# Mutational analysis of a minibinder against a probable chorismate pyruvate-lyase

The target is a probable chorismate pyruvate-lyase from Chromatiales.

Target sequence: MTSKSSLIAGTPGLSDPLAWLSADAADALPEDPGLQGWLLDVGSLTSRLRGACNDGFRLELLGEADEAVPLDARPLLDFDTARARRVRMFCGATLCVCATTLMPGVTLAGDPWLAKLGDRPLGDALLERGGIHRSAFEYTRTDPDHPLFAPALEGIDIRPAWVWARRSLFSLATGRLLVYEIFLPGLTRCRNR

Starting binder sequence: MSEAEKKALEKLREVYEEYKDLSEETAIDAIENEAWRHSDEGGYMEALNELYDELEEEAKRRR

In silico complex, binder last:
Amino acid sequence: MTSKSSLIAGTPGLSDPLAWLSADAADALPEDPGLQGWLLDVGSLTSRLRGACNDGFRLELLGEADEAVPLDARPLLDFDTARARRVRMFCGATLCVCATTLMPGVTLAGDPWLAKLGDRPLGDALLERGGIHRSAFEYTRTDPDHPLFAPALEGIDIRPAWVWARRSLFSLATGRLLVYEIFLPGLTRCRNR
Amino acid sequence: MSEAEKKALEKLREVYEEYKDLSEETAIDAIENEAWRHSDEGGYMEALNELYDELEEEAKRRR
């Protein structure tokens, strides 16, 4: 087939489905224990990053728009389109994490407060409300140009060769949503000096 | 230090030296991206942390 051409092209995975893996699967996580710690932590990513940041943590809301749901997410959400919400998390000028949340219309209709979050971290808000189930994280490594993630990186000069990503499914009383987080090289500067 | 970490540190030093004449920030960005490129392998993140320490110590000696 075309496998030899794909190897030569140097941009694997841009047009392919992502291979979401559980934490104990081979190749799900980086070898480095420090990076593993960021990816495996089920607590508040925002609080952890704020605590590790000496240069002023900030969150930038990029906005919301209706988008196609990736094929590998459709079995989880049961919809072809969803509202995508994207945020950037910085330590000073350094971009460390980007989050993408996919919210089907039924989920937004059932829990309208989701549309009123502003720059409040969505994961924290969901956990505070109680009665919400979050799946275990799934992990992958992907090209930052993947359509799910690239909008959060628009205008950012530095592009890593790939990003480590995780996702989790939240089940609310009236709907579901997916939260994706990608981790970027700038995170290495957050060493808690 | 493991052999993987030693090799990674040598590579990161080469990258740093390649870019330091442009600017310190450019060289730091370059070693971070190089280490990240290999984050699925052992040694590179440890080597990056070691190189950060080396550069900080060198800066202290110069003031």
């Amino acid at each position: 087939m075309t496998s030899k051409s794909s190897l030569i092209a140097g941009t694997p995975g841009l047009s392919d489905p992502l291979a979401w893996l559980s934490a104990d699967a081979a190749d799900a996580l980086p070898e480095d224990p420090g990076l593993q710690g960021w990816l495996l932590d089920v607590g508040s990513l925002t609080s952890r990053l704020r605590g590790a940041c000496n240069d002023g943590f900030r969150l930038e809301l990029l906005g919301e728009a209706d988008e196609a749901v990736p094929l590998d997410a459709r079995p989880l959400l049961d919809f072809d389109t969803a509202r995508a919400r994207r945020v950037r998390m910085f330590c000073g000028a350094t971009l460390c994490v980007c989050a993408t949340t996919l919210m089907p219309g039924v989920t937004l209709a059932g829990d309208p407060w989701l549309a009123k979050l502003g720059d409040r971290p969505l994961g924290d808000a969901l956990l505070e409300r109680g009665g919400i189930h979050r799946s275990a994280f799934e992990y992958t490594r992907t090209d930052p140009d993947h359509p799910l993630f690239a909008p959060a990186l628009e205008g950012i000069d530095i592009r890593p060769a790939w990003v480590w990503a995780r996702r989790s499914l939240f089940s609310l009383a009236t709907g579901r949503l997916l939260v994706y987080e990608i981790f970027l090289p700038g995170l290495t500067r957050c060493r808690n000096r | 230090m493991s052999e993987a970490e030693k090799k990674a540190l040598e590579k990161l030093r080469e990258v740093y030296e390649e870019y330091k004449d442009l600017s310190e920030e450019t060289a730091i960005d370059a070693i971070e991206n190089e280490a990240w490129r290999h984050s699925d392998e052992g040694g590179y993140m440890e080597a990056l942390n070691e190189l950060y320490d080396e550069l900080e110590e060198e800066a202290k000696r110069r003031r």

All structures and changes in binding described here are computed predictions, not measurements.

## E46Y

E46Y, in helix 3 of the binder, is predicted to be neutral. Neither the starting design nor this variant can be placed on the target with confidence, so the exchange of an acid for an aromatic ring has no structural interpretation. The starting design is retained.

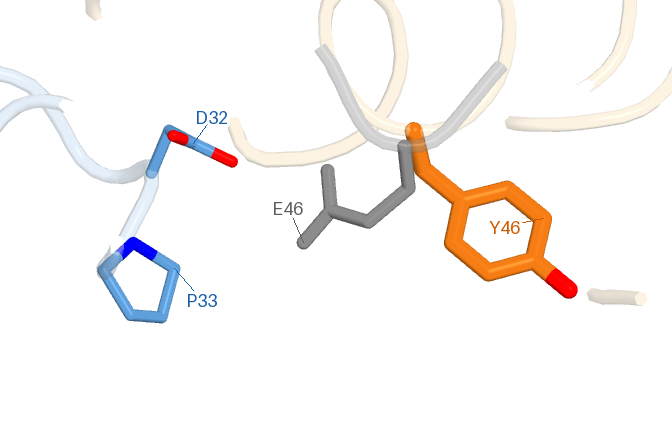
E46Y with target Asp32 and Pro33, showing the old side chain in gray, the new one in orange and target residues in blue. These views use one predicted model apiece and draw its polar contacts as dashes; the text follows the consensus of the predictions, so the two can differ.

## E25W

With E25W in helix 2, the binder is predicted to bind more weakly. Its placement remains uncertain, and no reliable contact explains why the bulky indole fares worse than the carboxylate. Glu25 is kept.

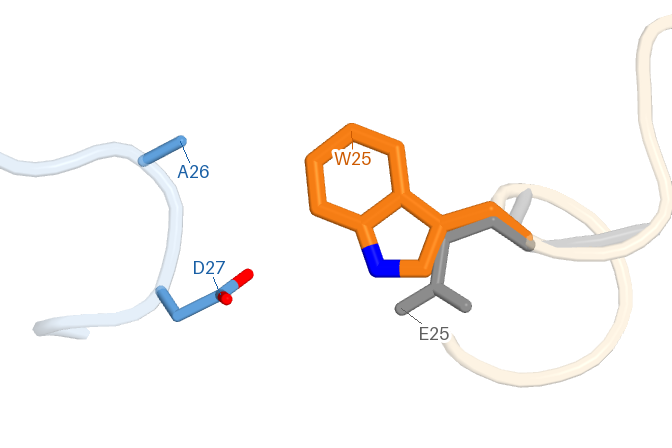
E25W with target Ala26 and Asp27, the old binder superimposed on the new pose.

## N33W + E41H

The calculation disfavors N33W + E41H, which puts aromatic side chains into helix 2 and the following loop. Without a defined binding mode, the loss cannot be traced to either mutation, and both are dropped.

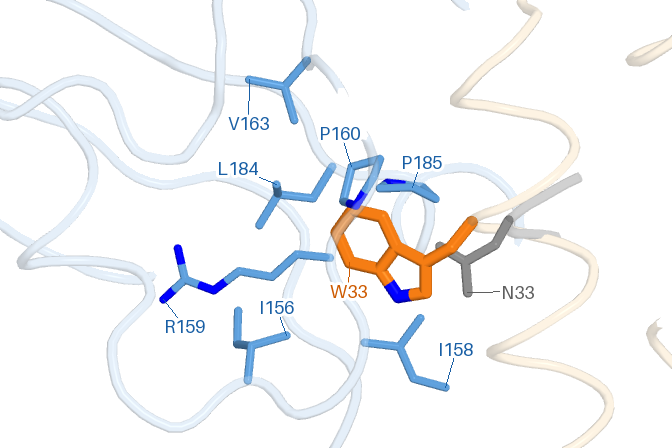
N33W with target residues including Ile158, Arg159, Pro160 and Pro185.

## G42P + N49Y

G42P + N49Y is predicted to strengthen binding and becomes the best design so far. The binder now adopts a well-defined pose. Its loop residue Pro42 rests against target Glu31, while Tyr49 in helix 3 lies against target Asp32 and Arg191 and hydrogen-bonds to the aspartate. Proline may stiffen the loop, and tyrosine offers a broader surface than asparagine, but their contributions are not separated.

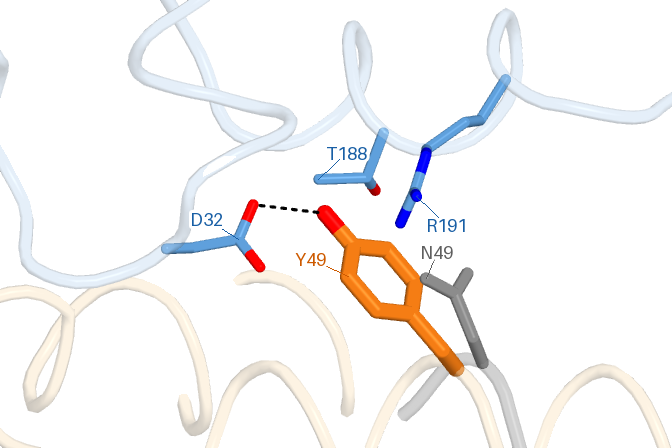
N49Y with target Asp32, Thr188 and Arg191.

## R37E + E46S

Predicted binding is improved by R37E + E46S, and both mutations are carried forward. Binder Arg37 simply touches target Ala161, whereas Glu37 also meets target Pro160, hydrogen-bonds to the Ala161 backbone and forms a backbone hydrogen bond with target Trp162. Unlike arginine's side chain, a carboxylate can accept a bond from a backbone amide, which may suit this target loop. Position 46 makes no lasting contact in either form, although an indirect contribution is possible.

Binder Trp36 also trades a hydrogen bond to the target Trp162 backbone for contact with target Pro160 and Val163, and binder Tyr49 loses its hydrogen bond to target Asp32.

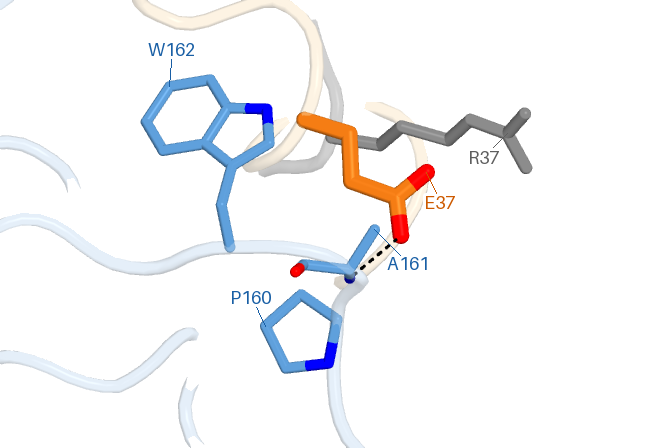
R37E with target Pro160, Ala161 and Trp162.

## D29N + E32D + D53E

D29N + E32D + D53E leaves predicted binding essentially unchanged and is not adopted. Binder position 29 loses contact with target Ile158, and its salt bridge to target Arg189 becomes a hydrogen bond. The shorter acid at binder position 32 still pairs with Arg189 but no longer lies along it, while position 53 gives up a marginal contact with target Arg193. The surviving polar links to Arg189 may explain the tolerance.

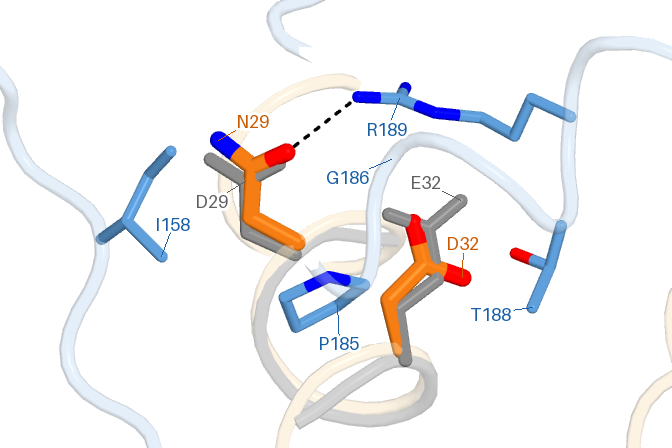
E32D and D29N with target residues including Ile158, Pro185 and Arg189.

## N33V

N33V is predicted to have little effect, so Asn33 stays. Both side chains sit against target Pro160, suggesting that either a small polar or a small nonpolar residue can cover this ring. Elsewhere, binder Met45 gains contact with target Thr188, while binder Trp36 and Pro42 move away from target Val163 and Glu31, respectively.

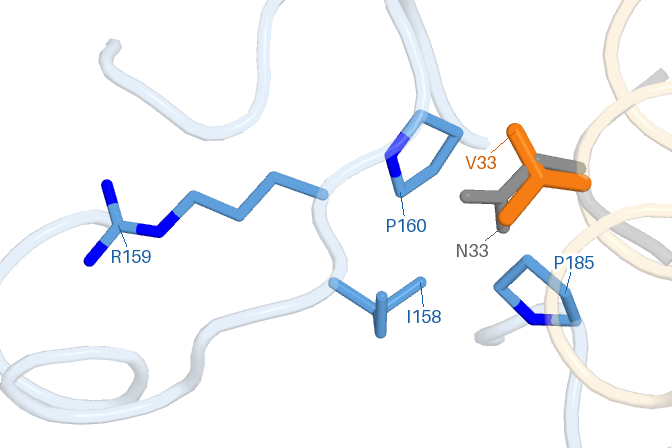
N33V with target Ile158, Arg159, Pro160 and Pro185.

## D29Q

The D29Q variant is predicted to bind more tightly and is the new best design so far. Binder Asp29 contacts target Ile158 and forms a salt bridge with target Arg189, whereas the longer, uncharged Gln29 only grazes them. These contacts do not explain the gain, but they suggest that this salt bridge is dispensable.

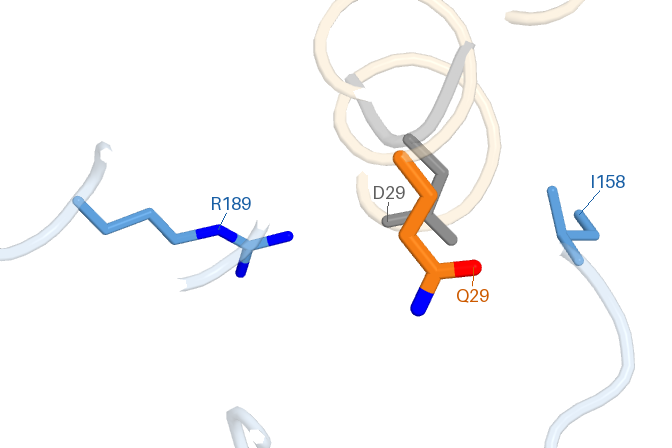
D29Q with target Ile158 and Arg189.

## E25R

The charge reversal E25R is predicted to be deleterious and is discarded. Binder Glu25 forms a salt bridge with target Arg189, while Arg25 finds no stable partner. The likely cost is the lost ion pair, perhaps compounded by repulsion between the arginines.

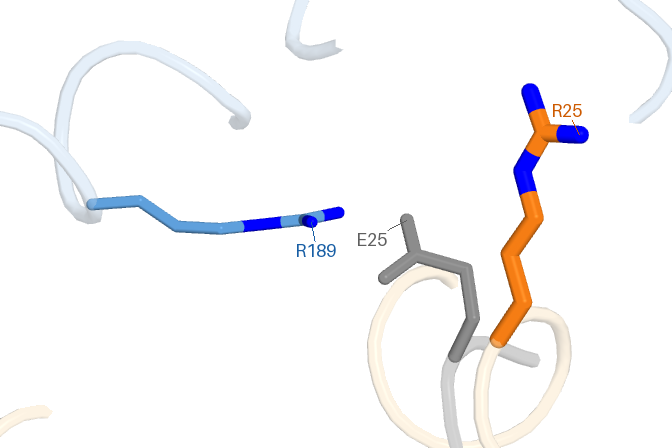
E25R with target Arg189.

## E41D

E41D, which shortens a loop side chain by one methylene, sharply reduces predicted binding and is rejected. Binder Glu41 only brushes target Glu31 and Asp41 has no persistent contact, so the direct change is small.

The neighbors change more. Binder Ser39 loses its backbone hydrogen bond with target Glu31, binder Asp40 its salt bridge with target Arg141, and binder Trp36 its contact with target Val163. A new contact between binder Glu32 and target Pro185 does not compensate. Aspartate may favor a different loop conformation that displaces these residues.

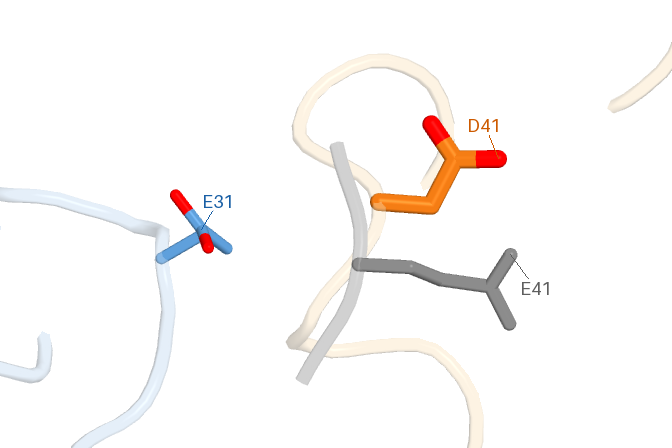
E41D with target Glu31.

## S39V + M45D

S39V + M45D is strongly disfavored by the calculation, and neither mutation is kept. Binder Ser39 hydrogen-bonds to target Trp164 and, backbone to backbone, to target Glu31. Val39 has no hydroxyl and merely leans on target Asp32. Binder Met45 covers target Asp32 and Thr188, whereas Asp45 forms a salt bridge with target Arg191.

Binder Trp36 also loses contact with target Pro160, Val163 and Thr188, though it regains its bond to the target Trp162 backbone, and binder Tyr19 and Thr26 reach target Ile158 and Asp157, respectively. The lost loop bonds and packing probably outweigh these additions, but neither mutation is tested alone.

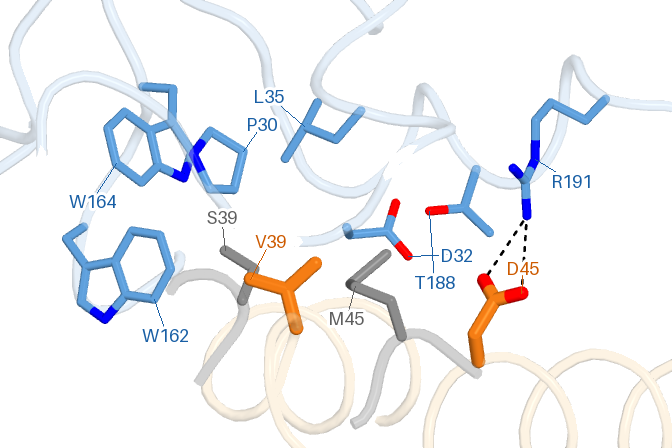
S39V and M45D with target residues including Asp32, Trp164, Thr188 and Arg191.

## Q29N + E41R + D53P

Q29N + E41R + D53P is predicted to weaken binding and is set aside. Binder Asn29 engages the target more than Gln29 does, meeting target Ile158 and hydrogen-bonding to target Arg189, and binder Tyr49 recovers its bond to target Asp32. Binder Arg41, like Glu41, hardly reaches target Glu31. Pro53, however, removes the binder's Asp53 salt bridge to target Arg191 and may distort helix 3, a plausible cause that this variant does not isolate.

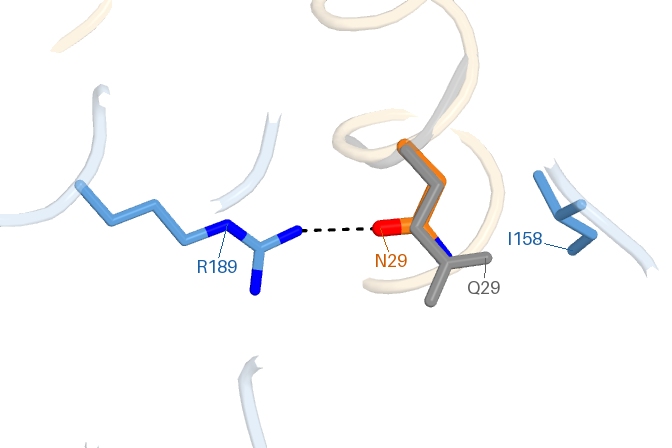
Q29N with target Ile158 and Arg189.

## M45I

M45I is predicted to be beneficial and joins the best design so far. Binder Ile45 keeps methionine's contact with target Asp32 but exchanges target Thr188 for Leu35. A branched, less flexible hydrocarbon against a leucine probably makes a better hydrophobic fit.

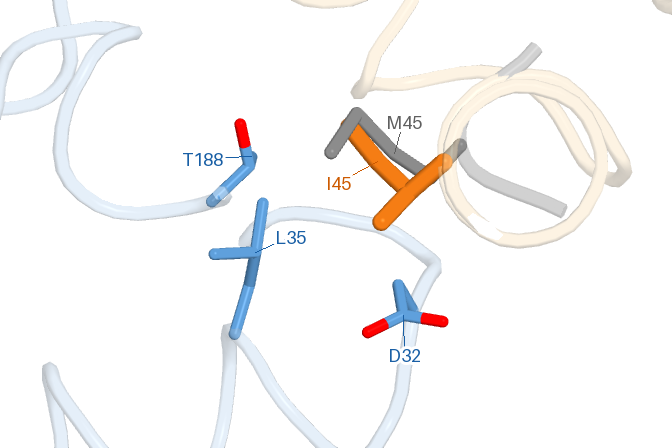
M45I with target Asp32, Leu35 and Thr188.

## E37I + G43D

The E37I + G43D variant is predicted to bind much more weakly and is not retained. Binder Ile37 still touches target Ala161, but cannot make glutamate's hydrogen bond to its backbone and loses target Pro160. In the binder loop, Gly43 skims target Glu31, while Asp43 makes no sustained contact.

Farther off, binder Trp36 separates from target Val163, and binder Tyr52 and Asp53 lose their packing and salt bridge, respectively, with target Arg191. Either the missing hydrogen bond or the replacement of a flexible loop glycine could be responsible.

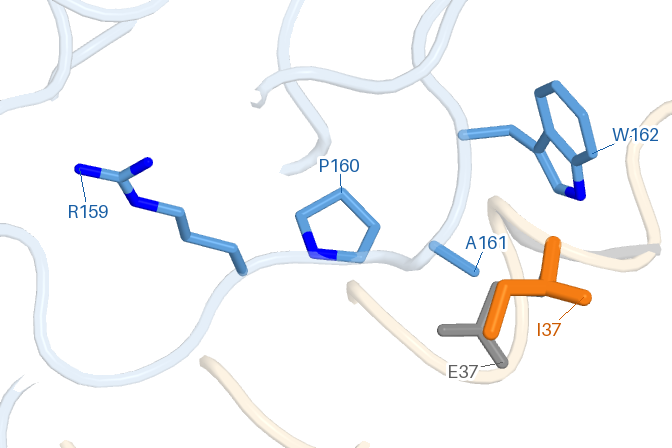
E37I with target Arg159, Pro160, Ala161 and Trp162.

## L55V

Predicted binding is about the same with L55V, and Leu55 remains. Neither side chain at this helix 3 position engages the target, which is consistent with the outcome. A salt bridge appears between binder Asp53 and target Arg193 without evident benefit.

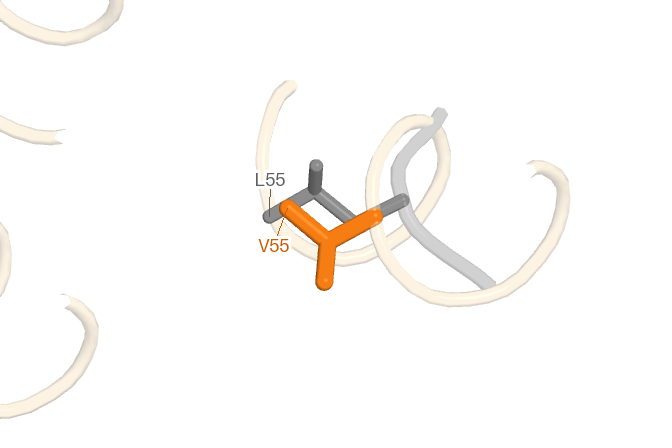
L55V, with no target residue close enough to be drawn.

## N33V + Y44W + Y52V

The calculation favors N33V + Y44W + Y52V, making it the best design so far. Binder Val33 replaces asparagine's hydrogen bond to the target Arg159 backbone with packing against that residue, and stays on target Pro160. Neither aromatic residue at position 44 holds a target contact. Binder Tyr52 hydrogen-bonds to target Thr188 and lies against it and Arg191, whereas Val52 scarcely reaches the arginine. Binder Asp53 gains a salt bridge with target Arg193.

The contacts offer no clear explanation. N33V alone is predicted to be neutral in an earlier background, and the same new salt bridge accompanies the neutral L55V, so the gain can be assigned only to the combination.

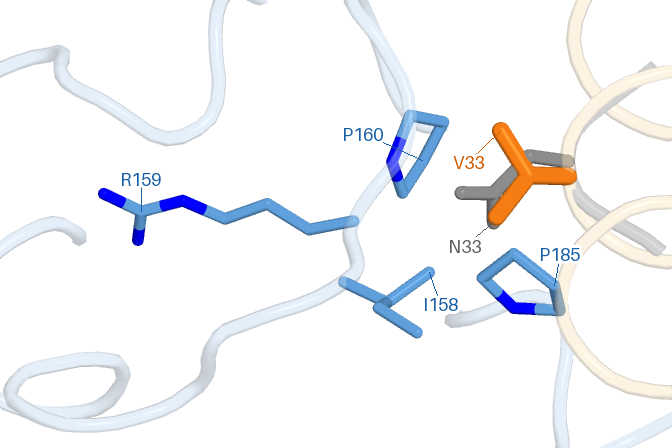
N33V with target Ile158, Arg159, Pro160 and Pro185.

## D53N

D53N is predicted to be neutral and is not carried forward. The salt bridges from binder Asp53 to target Arg191 and Arg193 give way to a hydrogen bond between Asn53 and Arg191. An uncharged polar group of similar size appears to suffice here.

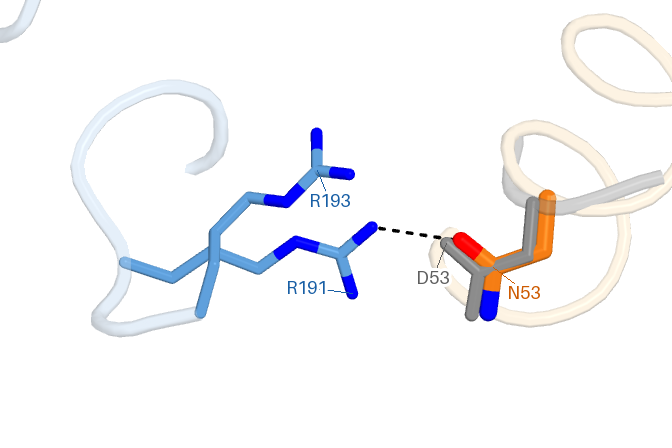
D53N with target Arg191 and Arg193.

## Q29N + D40G + Y49K

Q29N + D40G + Y49K is predicted to be highly deleterious and is rejected. The binder can no longer be positioned reliably, so only the former contacts are informative. Binder Gln29 rests on target Ile158, and binder Tyr49 on target Thr188 and Arg191. Binder Asp40 sits against target Trp162 and Trp164 and pairs with target Arg141.

Glycine removes that acidic side chain, and lysine brings a positive charge toward Arg191. Both are plausible causes, more so than Asn29, which is compatible with a defined pose in other variants, but none is isolated.

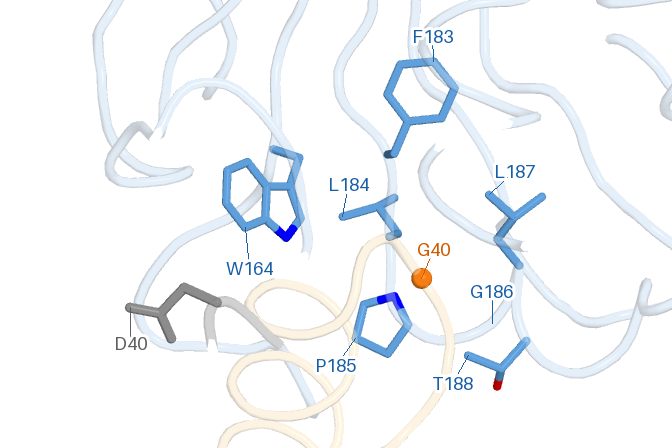
D40G with target residues including Trp164, Phe183 and Thr188, the variant superimposed on the earlier design's pose.

## Final design and target preferences

The best design overall is the N33V + Y44W + Y52V variant, which differs from the start by D29Q + N33V + R37E + G42P + Y44W + M45I + E46S + N49Y + Y52V. It is predicted to bind far more tightly than the starting design, with a confidently modelled interface.

Final binder sequence: MSEAEKKALEKLREVYEEYKDLSEETAIQAIEVEAWEHSDEPGWISALYELVDELEEEAKRRR

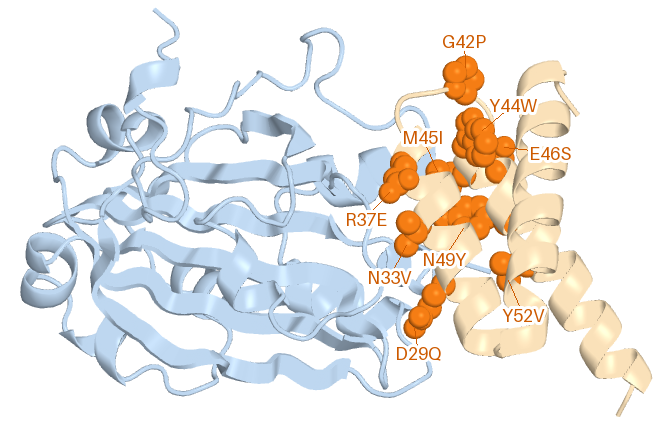
The final complex, with the target in pale blue, the binder in pale orange and side chains that differ from the start as orange spheres.

The predictions favor a large aromatic side chain at the center of the interface. Binder Trp36 nestles among target Leu35, Pro160, Trp164, Phe183, Leu184, Pro185, Leu187 and Thr188 and hydrogen-bonds to the Phe183 backbone. It is never mutated, so its importance is inferred from the structure. Around it, the favored binder has a branched hydrophobic residue at 45 against target Leu35, tyrosine at 49 and leucine at 48 against target Thr188, and a compact residue at 33 against target Pro160.

Favored polar groups on the binder are a hydrogen-bond acceptor at 37 for the target Ala161 backbone, a small hydroxyl at 39 for target Trp164, and an acid at 40 for target Arg141, with Pro42 in the same binder loop. Acids at binder positions 25 and 32 meet target Arg189, and those at 53 and 56 meet the target's Arg191 and Arg193 patch. Not every salt bridge is needed, since glutamine is preferred to aspartate at 29 and asparagine is tolerated at 53.

The predictions disfavor arginine at 25 and, most strongly, variants that disturb binder residues 37 to 43, where even the conservative E41D is costly. Aspartate at 45, lysine at 49 and proline at 53 are also best avoided, although the evidence against them comes only from combined mutations.